Mutations in a minibinder against a phage head-tail adapter protein

The target is a phage head-tail adapter protein from Bacillota.

Target sequence: MFRNKVIEIWKKGEKKEGSFGQAVEGKPKLIKTIKVNVQPYFSEEALKDYGFTVDCEKVIFMDVEDINIDTHFIVYRGKKYEIKKIIEWNEYQEVLVHHV

Starting binder sequence: ETVRVMELLRARPTEKGLILRLQIFVELKLGAPISFELNGREVRSIEDLKAAAEEIIEEAARQLPGARRLTARVYERVEDDTLYVRVTIDAEL

Predicted complex (target, then binder):
């Protein structure tokens, strides 16, 4: 698998109450910067390939990392991407993402 | 390097039985001619790529008895001066 692109894996900040009672998210933390493969990959393709519905625009092929949809997000080329689905294989995982 | 090629072969269970799936991912600089070798075959077009992919999955399925139905899907996308081509072939066993 060729790894020609760079992404950042971030952990989301904890949600807390702001000074005026509003909900705010704490400071996110950079966990890792890794070389990966990133390709355009859309909902139509995921439905045909896997049989599920997901709102995505890219697939990231990476080594298995301890990340999940609820607690992490991705930064790629300076843009924040929400993790929509993680498909794990023994030696790698496919992470389906959409920009925020 | 003007072209990058990745192969991924795996099996998927379905309600009708087992599907053997081959995916081939190709990245080219936009405007570059299609010209590379895959599985001993010269690939000069999307049709050549599909044919080579079919040969690969038939070779992989040779040890599995039964008739095969091949279903191919081709996706082409352009992003940032790069042409991405993905060929997905399912062989129903």
């Amino acid at each position: 698998m060729f790894r020609n692109k760079v992404i950042e894996i971030w952990k989301k900040g904890e949600k807390k109450e702001g000074s005026f009672g509003q909900a705010v998210e704490g400071k996110p933390k950079l966990i890792k910067t890794i070389k990966v493969n990133v390709q355009p990959y859309f909902s139509e393709e995921a439905l045909k390939d896997y049989g599920f519905t997901v709102d995505c625009e890219k697939v990231i092929f990476m080594d298995v990392e301890d990340i999940n949809i609820d607690t992490h997000f991705i930064v790629y080329r300076g843009k924040k991407y929400e993790i929509k689905k993680i498909i794990e294989w023994n030696e790698y995982q496919e992470v389906l993402v959409h920009h925020v | 390097e003007t072209v990058r090629v990745m192969e991924l072969l795996r099996a998927r269970p379905t309600e009708k039985g087992l599907i053997l799936r081959l995916q081939i991912f190709v990245e080219l600089k936009l405007g570059a001619p299609i010209s590379f070798e895959l599985n001993g075959r010269e690939v000069r077009s999307i049709e050549d790529l599909k044919a080579a992919a079919e040969e690969i999955i038939e070779e992989a399925a040779r040890q599995l008895p039964g008739a095969r139905r091949l279903t191919a899907r081709v996706y082409e996308r352009v992003e940032d001066d790069t042409l991405y081509v993905r060929v997905t072939i399912d062989a129903e066993l």

All structures and outcomes below are computed predictions, not measurements, and real binding may differ.

1. The first mutant combines F25D and Y84E, and predicted binding falls far below that of the parent (the best design so far, here the starting binder). Parental F25, on strand 2, rests against target Q39 and F61, while Y84, on strand 6, contacts Q39 and P40 and hydrogen-bonds to K5. The mutant cannot be placed reliably, perhaps because carboxylates suit this partly nonpolar surface poorly.

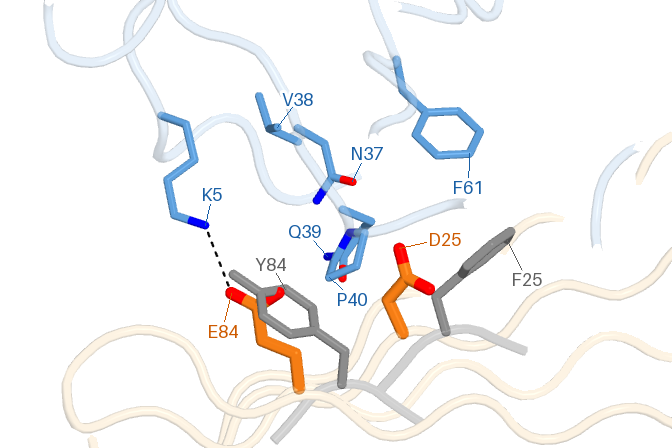
Y84E and F25D near target K5, Q39, P40 and F61, with old side chains gray, new ones orange and target residues blue. Each close-up shows one of several predicted models, with close polar atoms joined by dashes; the discussion ignores those that don't recur across predictions.

2. R10K and Q23R modify the binder, and its predicted affinity holds steady. On strand 1, K10 trades the arginine's contacts with target W89 and E94 for a salt bridge to E91. On strand 2, R23 pairs with target D49 and E94 and hydrogen-bonds to Y50. Lost packing at binder E79 and R86 may offset these gains. The parent is retained.

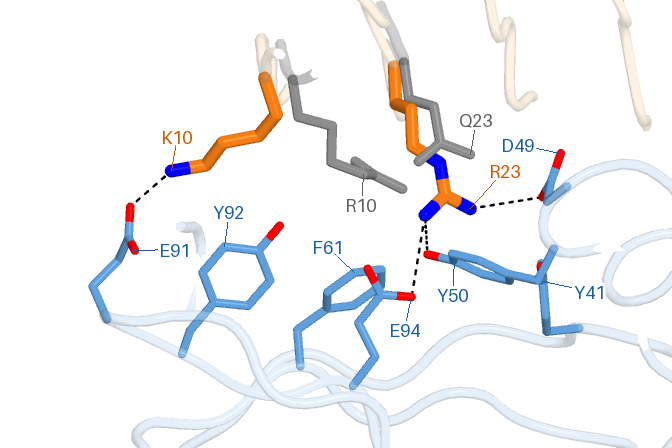
R10K and Q23R near target D49, Y50, E91 and E94.

3. The R12G/R77K mutant is predicted to bind about as well as the parent, which stays. Binder R12 only grazes target D49, so glycine removes little. On strand 5, K77 still lies against target P40 and F42 but loses the salt bridge to E45, which appears dispensable here.

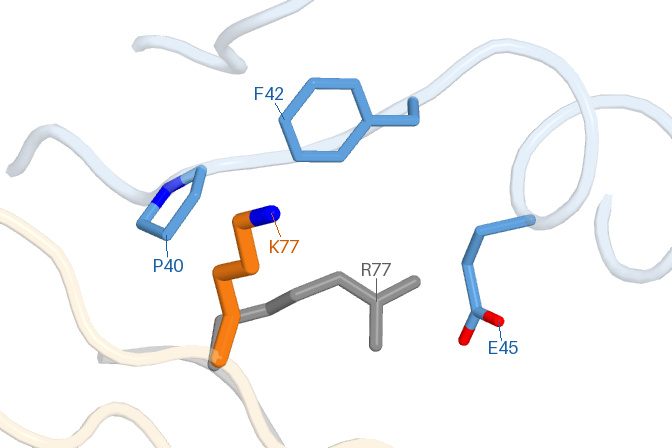
R77K near target P40, F42 and E45.

4. Versus the parent, the L8T/Y84W mutant is probably the weaker binder and is set aside. The smaller T8, on strand 1, no longer reaches target Y92. W84 preserves packing with target Q39 and P40 but lacks the hydroxyl to bond with K5. Either loss could be responsible.

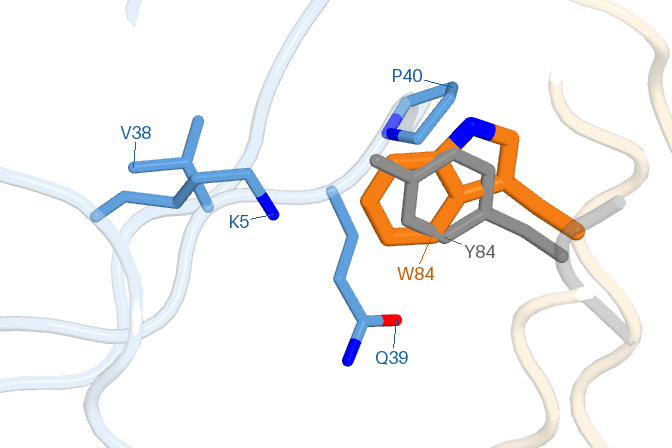
Y84W near target K5, Q39 and P40.

5. With R21Y and E79S, the binder likely ranks below the parent, which is kept. R21, on strand 2, hydrogen-bonds to the backbone of target D49, a residue that tyrosine merely brushes. On strand 5, serine gives up the contact of E79 with target P40 and its salt bridge to K58. Long, charged side chains may matter at either site.

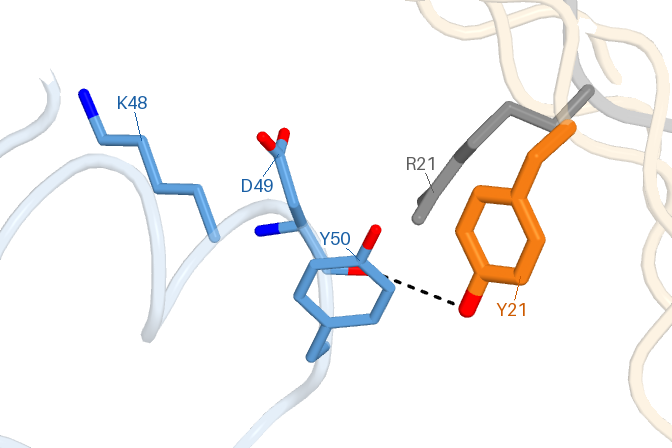
R21Y near target K48, D49 and Y50.

6. Here R4F and A11L, both on strand 1, are examined. Predicted binding is enhanced, and this mutant becomes the parent. Binder F4 meets target F2, as the arginine did, while binder M6 shifts from F2 to F61. Position 11 makes no lasting contact before or after. An aromatic ring may suit F2 better, but the contacts do not clearly explain the gain.

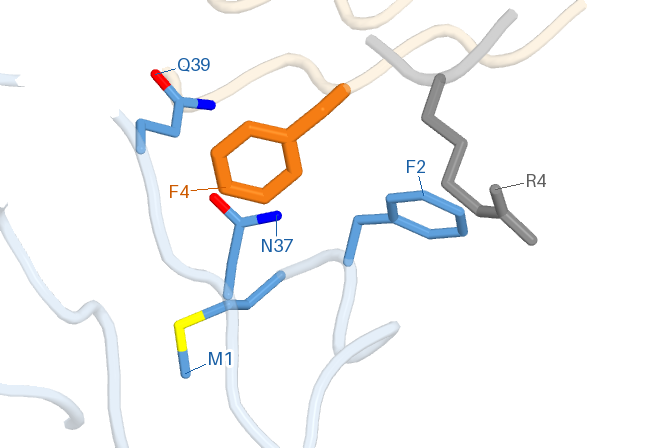
R4F near target M1, F2, N37 and Q39, with the old binder overlaid on the new pose.

7. R21V and E27Q are introduced, and predicted affinity falls, so neither is kept. The short V21 loses hold of target D49. Parental E27, on strand 2, hydrogen-bonds to target N4 and N37 and pairs with K5, whereas neutral glutamine only skims this patch. The bond from binder Y84 to K5 also disappears, suggesting a linked polar network.

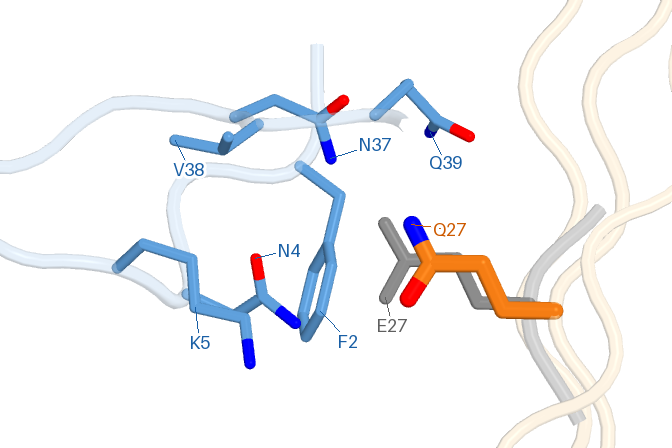
E27Q near target N4, K5, N37 and Q39.

8. The L8F/R77L mutant is predicted to bind more weakly than the parent and is dropped. Binder F8 gains contact with target F61. L77 still meets target P40 and F42 but cannot form the arginine's salt bridges to E44 and E45. Since K77 was tolerated without a bridge, the cost may come from removing charge near these glutamates, or from the bulkier F8.

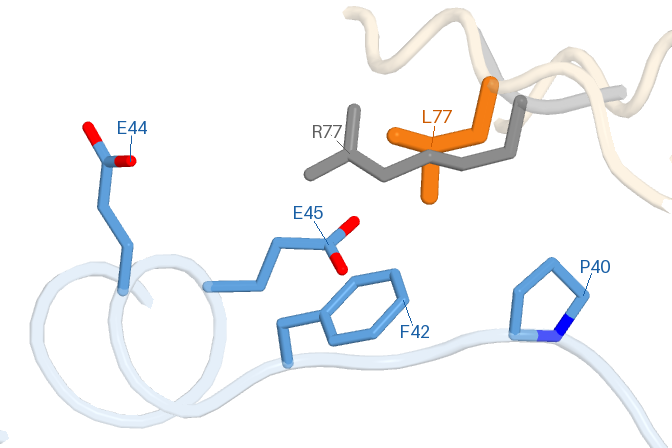
R77L near target P40, F42, E44 and E45.

9. Versus the parent, the E27S/Y84F mutant is probably a far weaker binder and is not carried forward. S27 bonds to target N37 but not to N4 or K5. F84 keeps the ring against target Q39 and P40 but lacks the hydroxyl. Neither position now engages K5, a plausible cause of the drop.

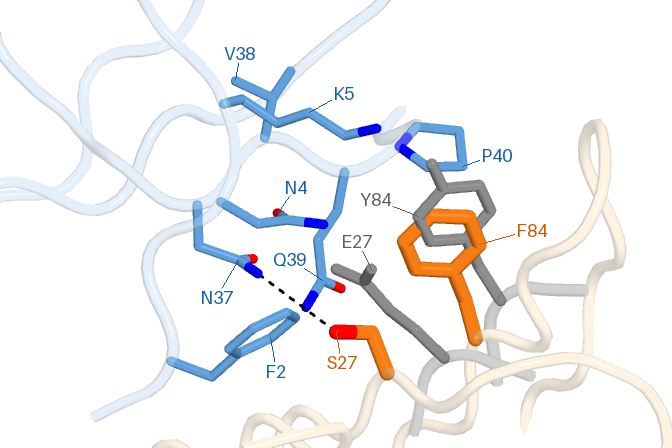
E27S and Y84F near target N4, K5, N37, Q39 and P40.

10. With E27S and E79L, the binder likely ranks far below the parent, which stands. The mutations remove the carboxylates that pair with target K5 and K58. No dependable binding arrangement emerges, so the importance of these charges can only be inferred.

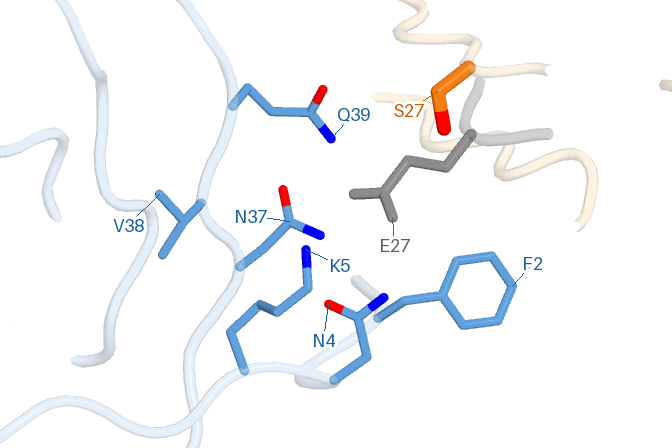
E27S near target N4, K5 and N37.

11. Here R10G and F25L are examined. Predicted binding is greatly enhanced, and the mutant becomes the parent. G10 gives up the arginine's packing against target W89, while L25 keeps target F61 but releases Q39. Binder L11 now forms a backbone-to-backbone hydrogen bond with target N90, and binder M6 and L8 gain contact with F2. Smaller side chains may let strand 1 settle against the target's W89–N90 loop, though neither mutation is tested alone.

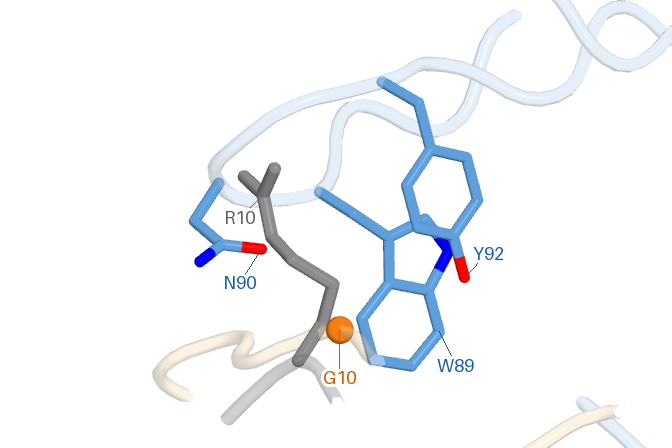
R10G near target W89, N90 and Y92, with the old binder overlaid on the new pose.

12. R12V and R73L alter the binder, and its predicted affinity falls sharply, leaving the parent in place. In this parent, R12 lies along target I87 and W89, but valine reaches only W89. On strand 5, L73 loses the salt bridge to target D49 and most contact with K48. Binder L11 also loses its hydrogen bonds to N90. Although dispensable earlier, R12 may now help secure that loop.

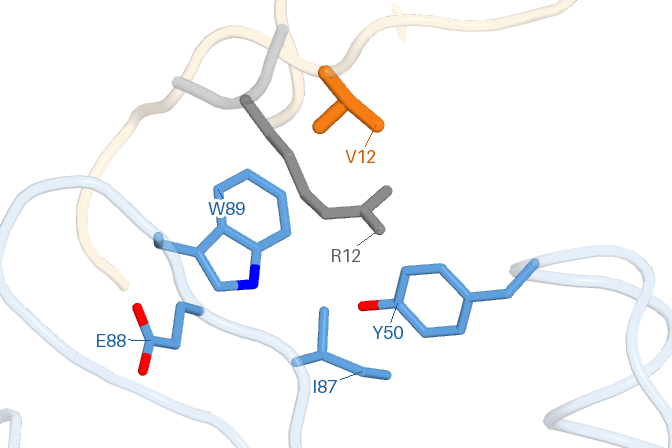
R12V near target I87 and W89.

13. The L11F/E27D mutant is predicted to be a weaker binder than the parent and is discarded. F11 preserves the contacts with target N90, as expected for bonds made by the backbone. D27 still bonds to target N4 and Q39 but loses N37 and K5. Charge alone therefore seems insufficient without the reach of glutamate, although F11 may contribute.

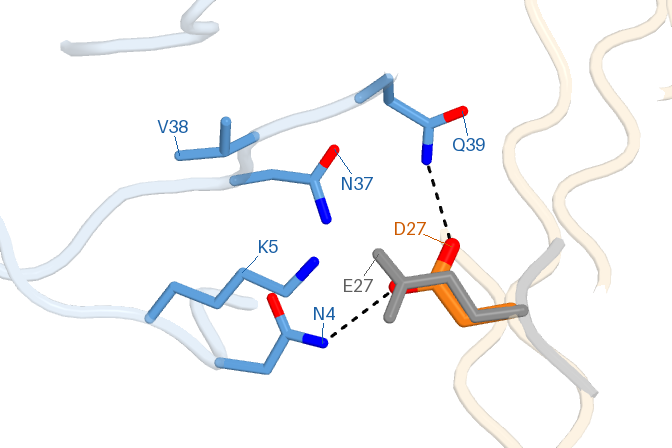
E27D near target N4, K5, N37 and Q39.

14. Versus the parent, the R21S/E79P mutant is probably much the weaker binder and is not kept. Parental R21 now hydrogen-bonds to target Y50 and the D49 backbone and lies against Y50 and W89; serine retains only W89. P79 loses target P40 and K58, and proline may also distort strand 5. Both sets of losses could contribute.

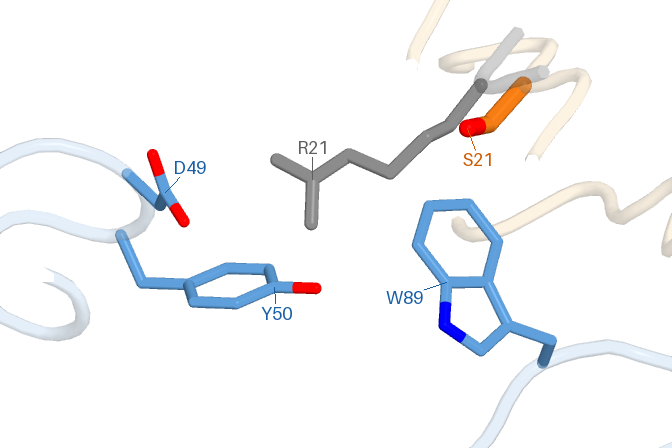
R21S near target D49, Y50 and W89.

15. With L9F and R86H, the binder likely ranks alongside the parent, which is retained. Position 9 only brushes target N90 and Y92 with either side chain. On strand 6, H86 stays against target Y41 but loses the salt bridge to D49. That bridge may matter little, or new packing by binder F4, R12 and L25 may compensate.

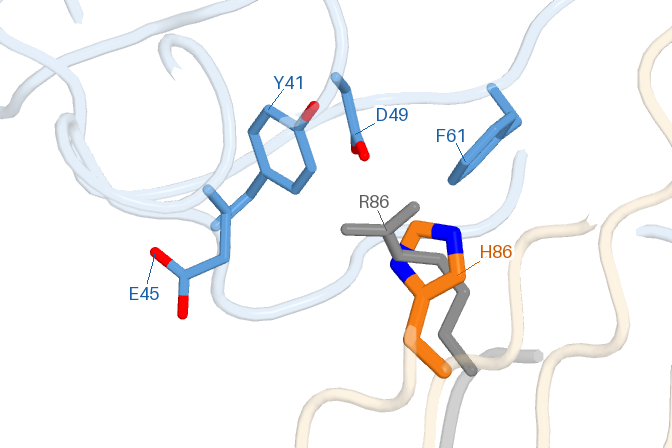
R86H near target Y41, E45 and D49.

16. Here L25R and Y84D are examined. Predicted binding is greatly diminished, and the parent stands. R25 adds contacts with target N37 and Q39 but places a charge against nonpolar F61. D84 keeps target P40 while losing Q39 and K5. Strand 1 also loses packing with target N4, F2 and N90, so the new polar contacts appear a poor exchange.

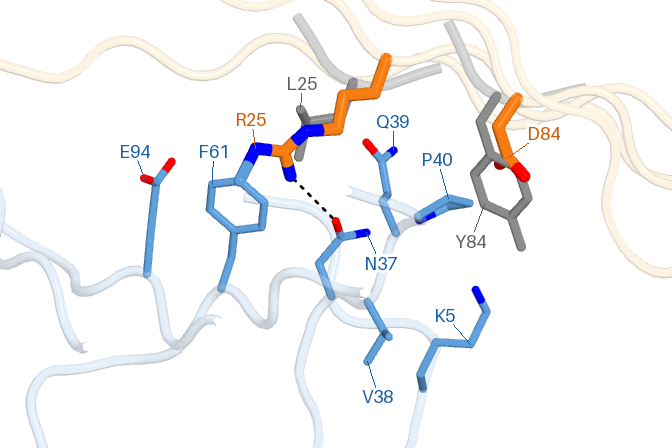
L25R and Y84D near target K5, N37, Q39, P40 and F61.

The best design is mutant 11, which carries R4F, R10G, A11L and F25L. It is predicted to bind far better than the starting binder, with a confidently modelled interface.

Final binder sequence: ETVFVMELLGLRPTEKGLILRLQILVELKLGAPISFELNGREVRSIEDLKAAAEEIIEEAARQLPGARRLTARVYERVEDDTLYVRVTIDAEL

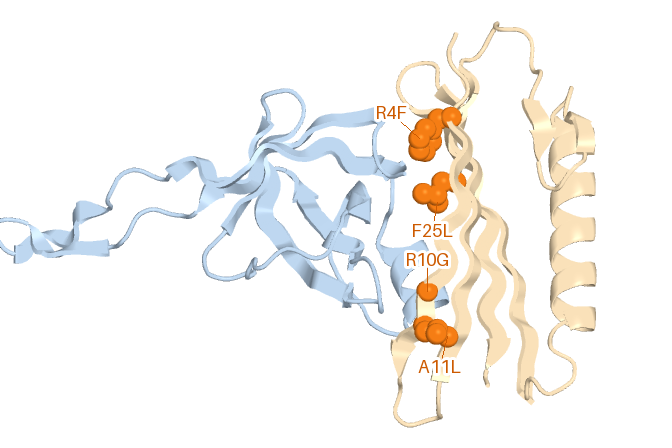
The final complex, with the target pale blue, the binder pale orange and side chains that differ from the start as orange spheres.

Because every mutation comes paired with another, preferences at single positions are inferences. The predictions favor nonpolar binder residues over target M1, F2, F61 and Y92, supplied by M6, L8 and L25, with F4 alongside against N4 and N37. They also favor glycine at position 10, in a design where the backbone of L11 bonds to target N90 and R12 lies along I87 and W89.

Around this patch, the predictions favor long polar side chains. Binder E27 and Y84 both engage target K5, and every mutant replacing either fares worse. The same holds for R21, which reaches target D49 and Y50, and E79, which pairs with K58. Binder R73 and Y75 further support the contact with D49, while lysine at 77 and histidine at 86 appear tolerable. The changes to avoid are charge at position 25, a shorter or neutral residue at 27, loss of the tyrosine at 84, and removal of the charges at 21, 73 or 79.